Q: How can a nanobody grip a helical surface where greasy side chains lie among polar and charged ones? The target is a bacterial four helix bundle protein, or possibly one domain of it.

Target: MIFPSDERYALSDQLKRSANAIIANIAESHGRYAYKDKVRVLYIARGEIVETRSHLAVAYGRDYIKQSTFTDLNRRYTMLTQSLNLYIKNLQSK

Starting nanobody: QVQLQESGGGLVQAGDSLRLSCTTSGSTSSALNAGWFRQAPGEEREFGASIGLLGETNYADSVKGRFTISRDNAKNTVYLQMNSLKAEDTAVYYCAAIFDSSSPSNPLAFYWGQGTQVTVSS

Co-folded model of the target and the binder:
């Protein structure tokens, strides 16, 4: 890696924040009683997934991660988004 | 189905260390994210630490510098090393994990463990 380390650390911190916010917000939704409150927090988690995928794409574009790593994580986060969308739809039909 | 089981809790003295383990069964892949949460009596469950697939870690301010989360994907196990324990760390500790595939019984693919008690006496 030839890019200055400060820029690599800044992207790494952004990725850490967004990726870890996914589990924090999903966990918070399980503590919410009202279905509308659950959905609101789950929308936040969905946004953090989008942000995480964006940071991974930048990391791949800057050669910080391999194509295979990016492709695998991107696919797995897409699957999580699909599961999350189905779960939200189910809650909204209540 | 996917189950998470915590172990390693117990009664210790302030200043002691303790290592919690969370083992996953019934999954064909490693968790996208895993974490440890804790719940003191009469309080809501609160975030402690989390770790992602790339090893990216995050900690609550109250445990930063004292607790270390790690994972061993080959063993499907997540660890929480707790050093310099304080009375305020007394709680039931729950592991949690997110996977990328849902099931009829868990469409979100998010799982809690059963919890393990950690008690720190002064």

A: It has to cover the hydrocarbon while leaving polar groups with partners or access to water. At the start, CDR3 lies across target I23, I26 and L80, CDR1 meets target R76, and CDR2 reaches target N20 and L73. All structures and outcomes here are computed, with no experimental check. Numbering is sequential along each chain and follows no antibody scheme.

Q: What does L53Q do in the binder's CDR2?

A: The mutant ranks better and becomes the running best. Glutamine rests against target L73 just as leucine does, so the contacts do not explain the gain. A polar side chain may simply suit a partly exposed position.

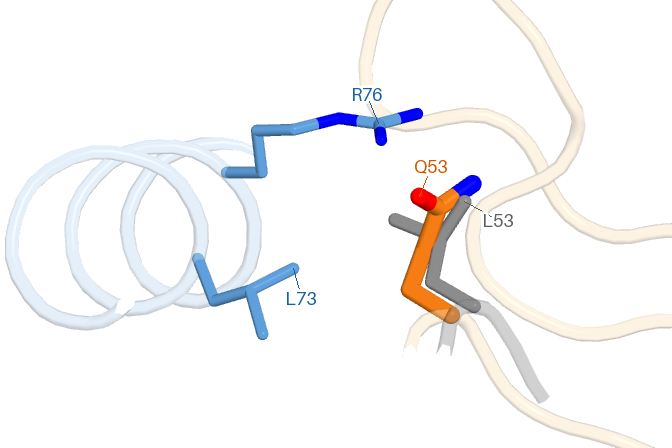
L53Q beside target L73 and R76, with the old side chain gray, the new one orange and target residues blue. Only one of the repeated predictions is pictured each time, with dashes for its possible hydrogen bonds; the text follows the consensus of the predictions, so the two can differ.

Q: With Q53 in place, what about I98L in CDR3?

A: Computed binding is about the same, and the running best stays. Isoleucine touches target I22, I23, I26 and L80. Leucine, equally greasy but branched farther from the backbone, keeps only I26 and L80, at no evident cost.

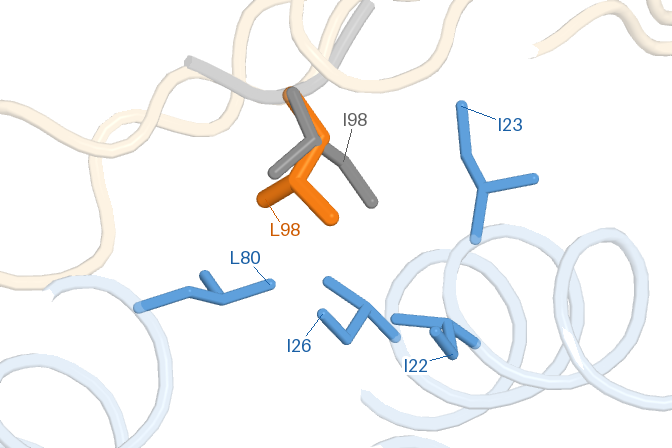
I98L with target I22, I23, I26 and L80.

Q: And N33R in CDR1 with S105R in CDR3?

A: The pair ranks far worse. In the running best, binder N33 touches target I23 and hydrogen-bonds to target Y77, while binder S105 has no consistent partner. The mutant cannot be placed reliably on the target, and neither arginine can be singled out.

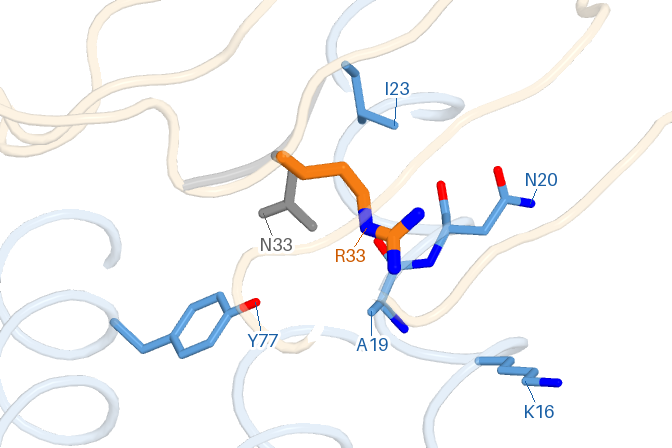
N33R laid onto the earlier pose, with target K16, A19, N20, I23 and Y77.

Q: How does A97D fare, at the base of CDR3?

A: Computed binding goes down sharply. The alanine only grazes target I23, and the mutant has no dependable pose. A charge may be hard to accommodate so close to the hydrophobic contact surface.

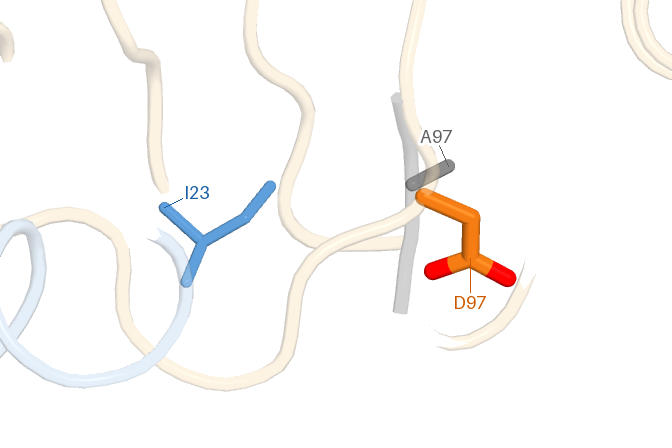
A97D near target I23.

Q: What if CDR1 takes S30D and N33R together?

A: The ranking holds about level, so neither is kept. Binder position 30 retains its backbone hydrogen bond to target R76. Binder R33 gives up the bond to target Y77 and lies along target A19, N20 and I23, while binder E56 loses A19. Arginine can evidently fit here, at least alongside D30.

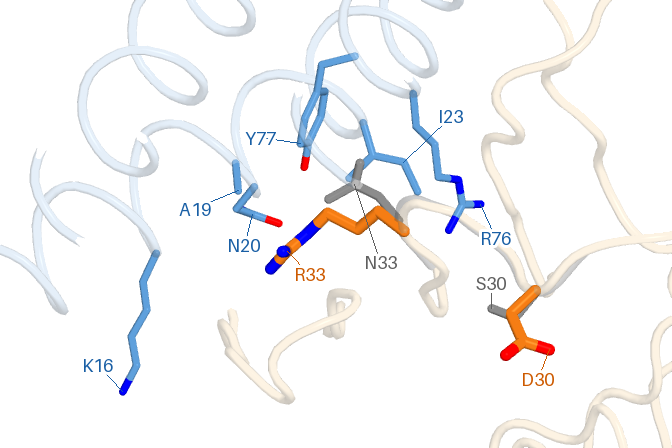
N33R and S30D with target K16, A19, N20, I23, R76 and Y77.

Q: What comes of L54F in CDR2 plus A96L in CDR3?

A: They are predicted to impair binding severely. Binder L54 normally leans on target L73, and binder A96 just brushes target I23. Both mutations add bulk, so crowding is plausible, but there is no trustworthy pose to show it.

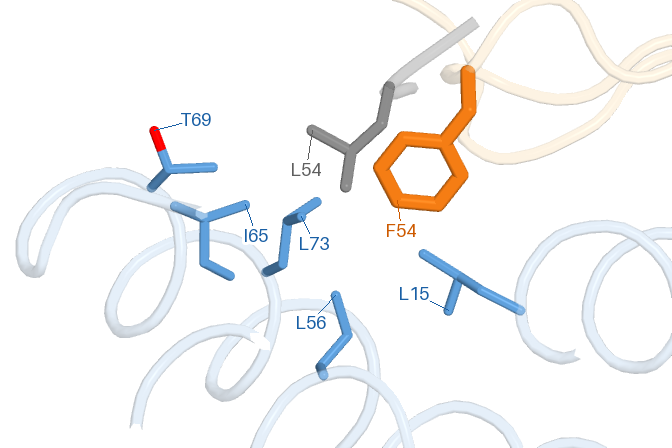
L54F with target L15, L56, I65, T69 and L73.

Q: And S50T with L54Y, both in CDR2?

A: This mutant ranks far worse. Threonine keeps serine's hydrogen bond to target N20 and adds packing on N20 and I23. Tyrosine reaches beyond target L73 to M1 and T69, and binder Q53 gains bonds to target D72 and R76. However, binder I98 loses target I26 and binder E56 loses target A19. The new contacts may come at the expense of the central fit.

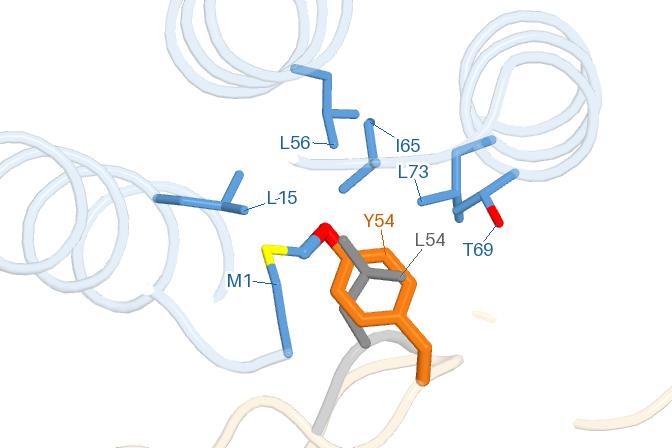
L54Y with target M1, L15, L56, I65, T69 and L73.

Q: What does L32Q do in CDR1?

A: Computed binding falls steeply. Leucine nestles against target R76, Y77 and L80, whereas glutamine contacts only R76, bonding to its backbone. Binder I98 also comes away from target I22, I26 and L80. The leucine appears to seat a whole hydrophobic cluster, which a hydrogen bond does not replace.

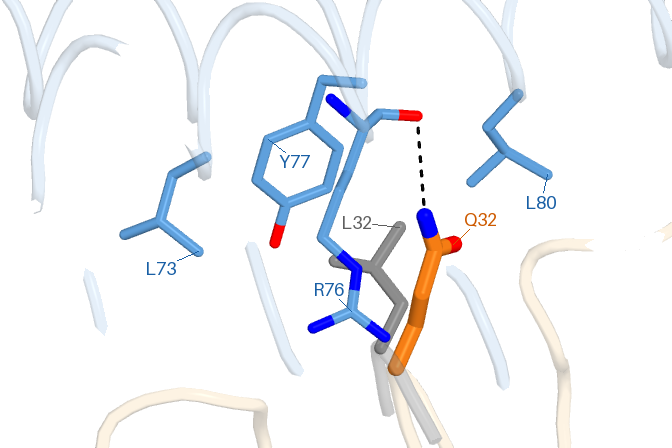
L32Q with target L73, R76, Y77 and L80.

Q: How about S50N in CDR2?

A: It ranks worse. Serine hydrogen-bonds to target N20; asparagine bonds to that residue's backbone and presses on target N20 and I23. Binder I98 meanwhile loses target I26 and L80, suggesting that the larger side chain nudges the surfaces out of register.

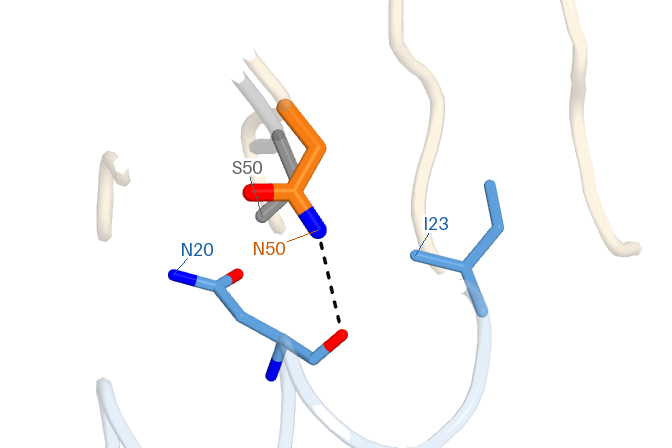
S50N with target N20 and I23.

Q: What happens with S30K in CDR1 and F99D in CDR3?

A: Predicted binding drops a long way, and no pose is convincing. Binder S30 has a backbone bond to target R76, and binder F99 skims target L80. Lysine might repel R76, or losing the aromatic ring might unsettle CDR3, but the effects cannot be separated.

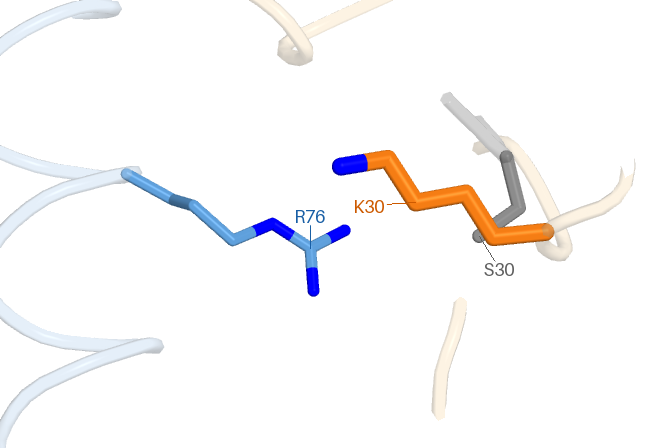
S30K near target R76.

Q: And G55D in CDR2?

A: The ranking is essentially unchanged, and glycine stays. Neither residue makes lasting contact with the target, so the added charge probably sits in solvent.

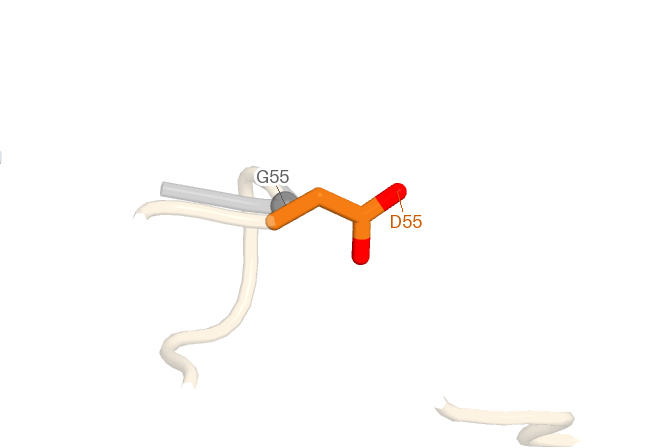
G55D, with no target residue near enough to draw.

Q: What does L32E give in CDR1?

A: It ranks far worse. Glutamate forms a salt bridge with target R76 but abandons target Y77 and L80. Binder S30 loses its bond to R76, and binder I98 loses target I22 and I26. As with glutamine, an attractive polar contact seems a poor exchange for leucine's hydrophobic fit.

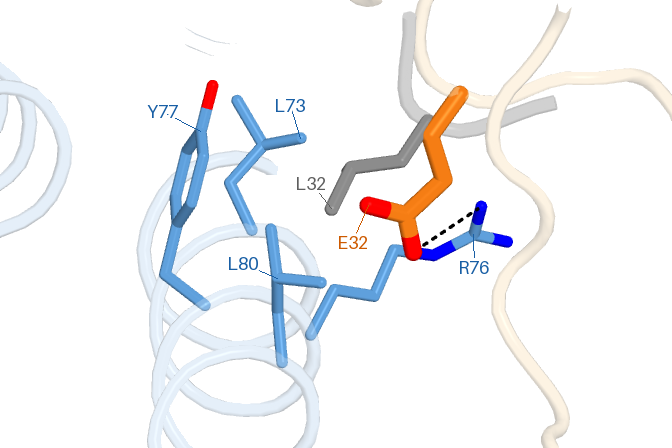
L32E with target L73, R76, Y77 and L80.

Q: What about S29G and N33R in CDR1, with L54T in CDR2?

A: Together they are predicted to impair binding greatly. In the running best, binder S29 grazes target R76, binder N33 meets target I23 and Y77, and binder L54 covers target L73. A floppier loop or poorer cover of L73 could contribute, but the mutant's placement is too uncertain to tell.

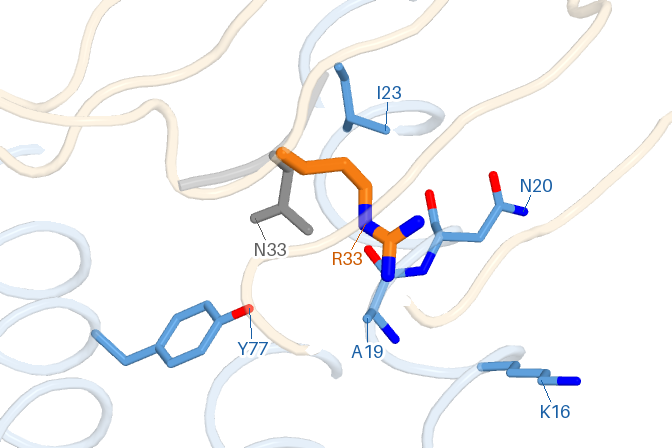
N33R overlaid on the earlier pose, with target K16, A19, N20, I23 and Y77.

Q: How does A31P fare in CDR1?

A: Computed binding goes down. Both residues make only glancing contact with target R76, so contacts offer no explanation. Proline may constrain the backbone awkwardly next to binder L32.

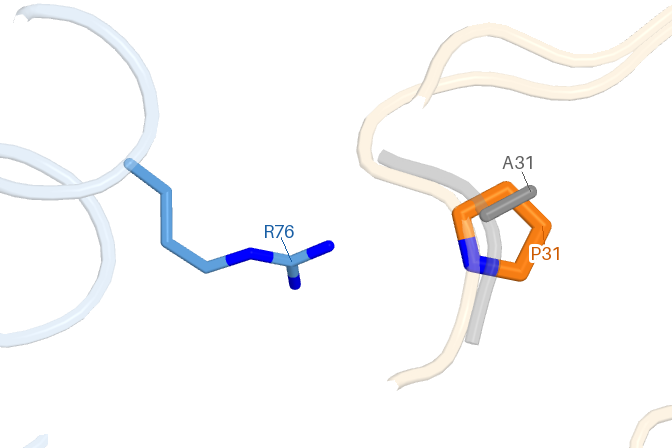
A31P near target R76.

Q: What if S30D, N33R and I98L are combined?

A: The mutant ranks better, and all three join Q53 in the running best. Binder D30 keeps the backbone bond to target R76, binder R33 trades target Y77 for A19 and N20 while holding I23, and binder L98 touches target I23, I26 and L80 but not I22. New hydrogen bonds link binder Q53 to target R76 and binder N58 to the backbone of target K16. The CDR1 pair and I98L are each neutral separately, so the gain seems to depend on their combination.

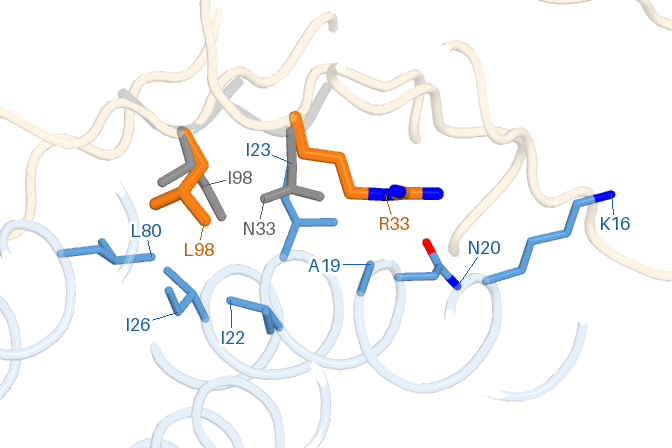
I98L and N33R with target K16, A19, N20, I22, I23, I26 and L80.

Q: From there, what do S29R, T57I and D100Q do, one in each CDR?

A: Computed binding goes down heavily. Binder D100 lies against target R76 and forms a salt bridge with it, whereas glutamine merely brushes target S83. Binder positions 29 and 57 lose faint contacts with target R76 and K16, binder L32 loses target L80, and binder E56 loses target K16. The missing salt bridge is a likely contributor, though no mutant isolates it.

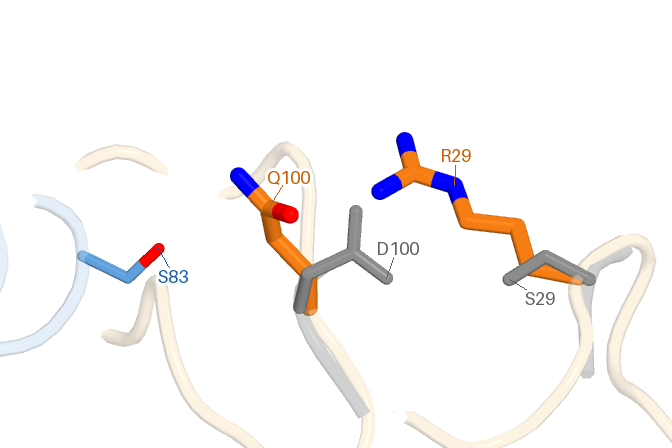
D100Q and S29R with target S83, the old binder laid onto the new pose.

Q: And L54F in CDR2 with S102R in CDR3?

A: That mutant ranks far worse. Phenylalanine extends from target L73 to target L15 and L56, but arginine forfeits serine's hydrogen bond to target S83, and binder N58 lets go of target K16. Either mutation could be responsible; broader packing at position 54 does not rescue the pair.

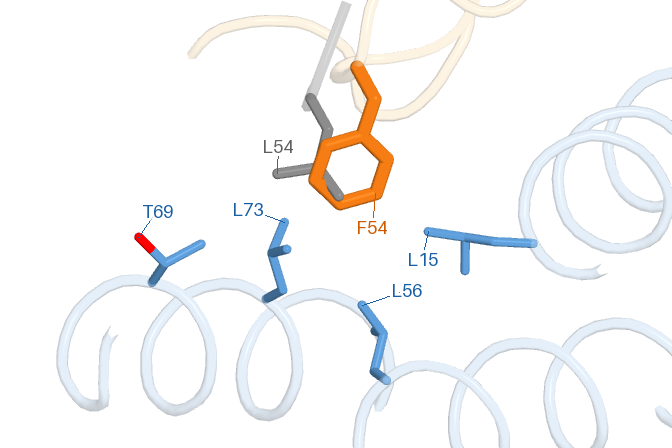
L54F with target L15, L56, T69 and L73.

Q: What about R33L in CDR1 with N58S in CDR2?

A: They are predicted to improve binding, and both enter the running best. Leucine keeps target A19 and I23 and swaps N20 for I22, giving it wholly nonpolar partners. Serine still touches target N20 but loses K16, including the hydrogen bond. Binder Q53 also loses its bond to target R76, binder L98 leaves target I23, and binder P107 leaves target Y87. A better hydrophobic match at position 33 may outweigh those losses, although N58S could share the credit.

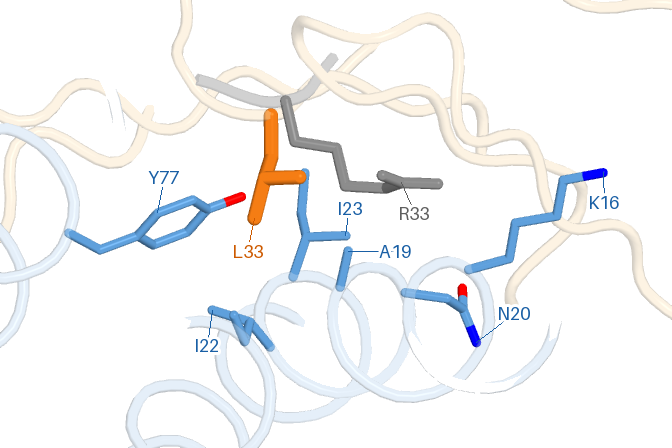
R33L with target K16, A19, N20, I22, I23 and Y77.

Q: What does the reversal D30S do in CDR1?

A: The ranking hardly moves, and aspartate stays. Either residue bonds to target R76 through its own backbone, which probably explains why the swap matters so little.

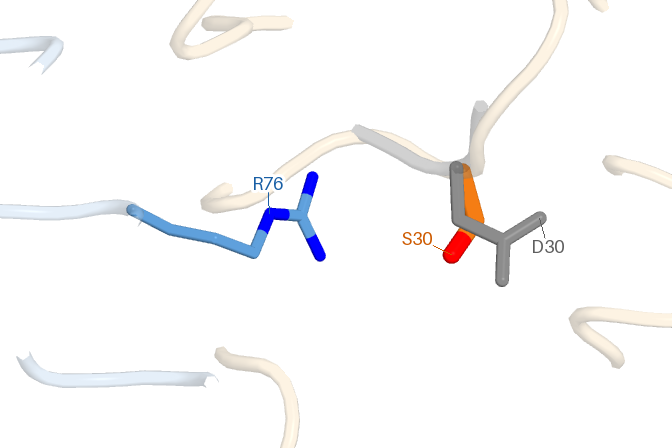
D30S near target R76.

Q: Which design is best overall?

A: The one carrying S30D, N33L, L53Q, N58S and I98L relative to the start. It ranks far better than the starting nanobody, and its interface is predicted with confidence.

Final nanobody: QVQLQESGGGLVQAGDSLRLSCTTSGSTSDALLAGWFRQAPGEEREFGASIGQLGETSYADSVKGRFTISRDNAKNTVYLQMNSLKAEDTAVYYCAALFDSSSPSNPLAFYWGQGTQVTVSS

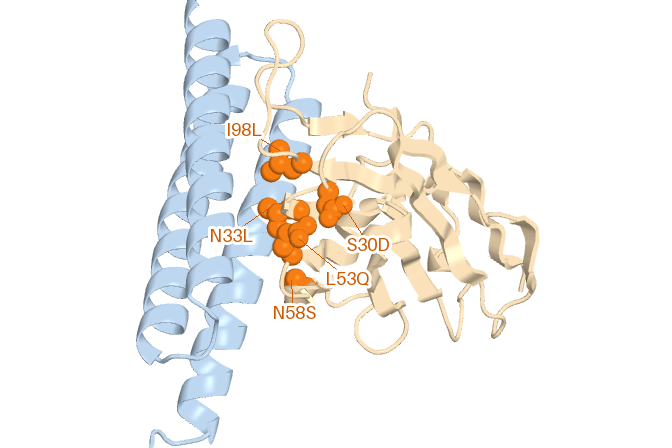
The whole final complex, with the target pale blue, the binder pale orange and side chains that differ from the start as orange spheres.

Q: So what does this target want from a binder?

A: The predictions favor a hydrophobic center built from medium-sized aliphatic side chains. Binder L32, against target R76, Y77 and L80, has the clearest support. Beside it, binder L33 covers target A19, I22 and I23, and binder L98 covers target I26 and L80. Binder L108, F110, F37 and W112 extend that cover toward target A27, L84 and Y87, though no mutant tests them.

Around this center, the favored design has a small hydrogen-bonding serine at binder position 50 for target N20, an acidic D100 for target R76, and Q53 and L54 against target L73. Binder position 30 accepts serine or aspartate, and position 55 tolerates aspartate.

The predictions disfavor polar replacements for binder L32, proline at 31, asparagine at 50 and aspartate at 97. Every mutant that replaces binder L54 also ranks far worse, though always with other mutations present. Above all, an added hydrogen bond or salt bridge does not appear to pay when it loosens the hydrophobic center.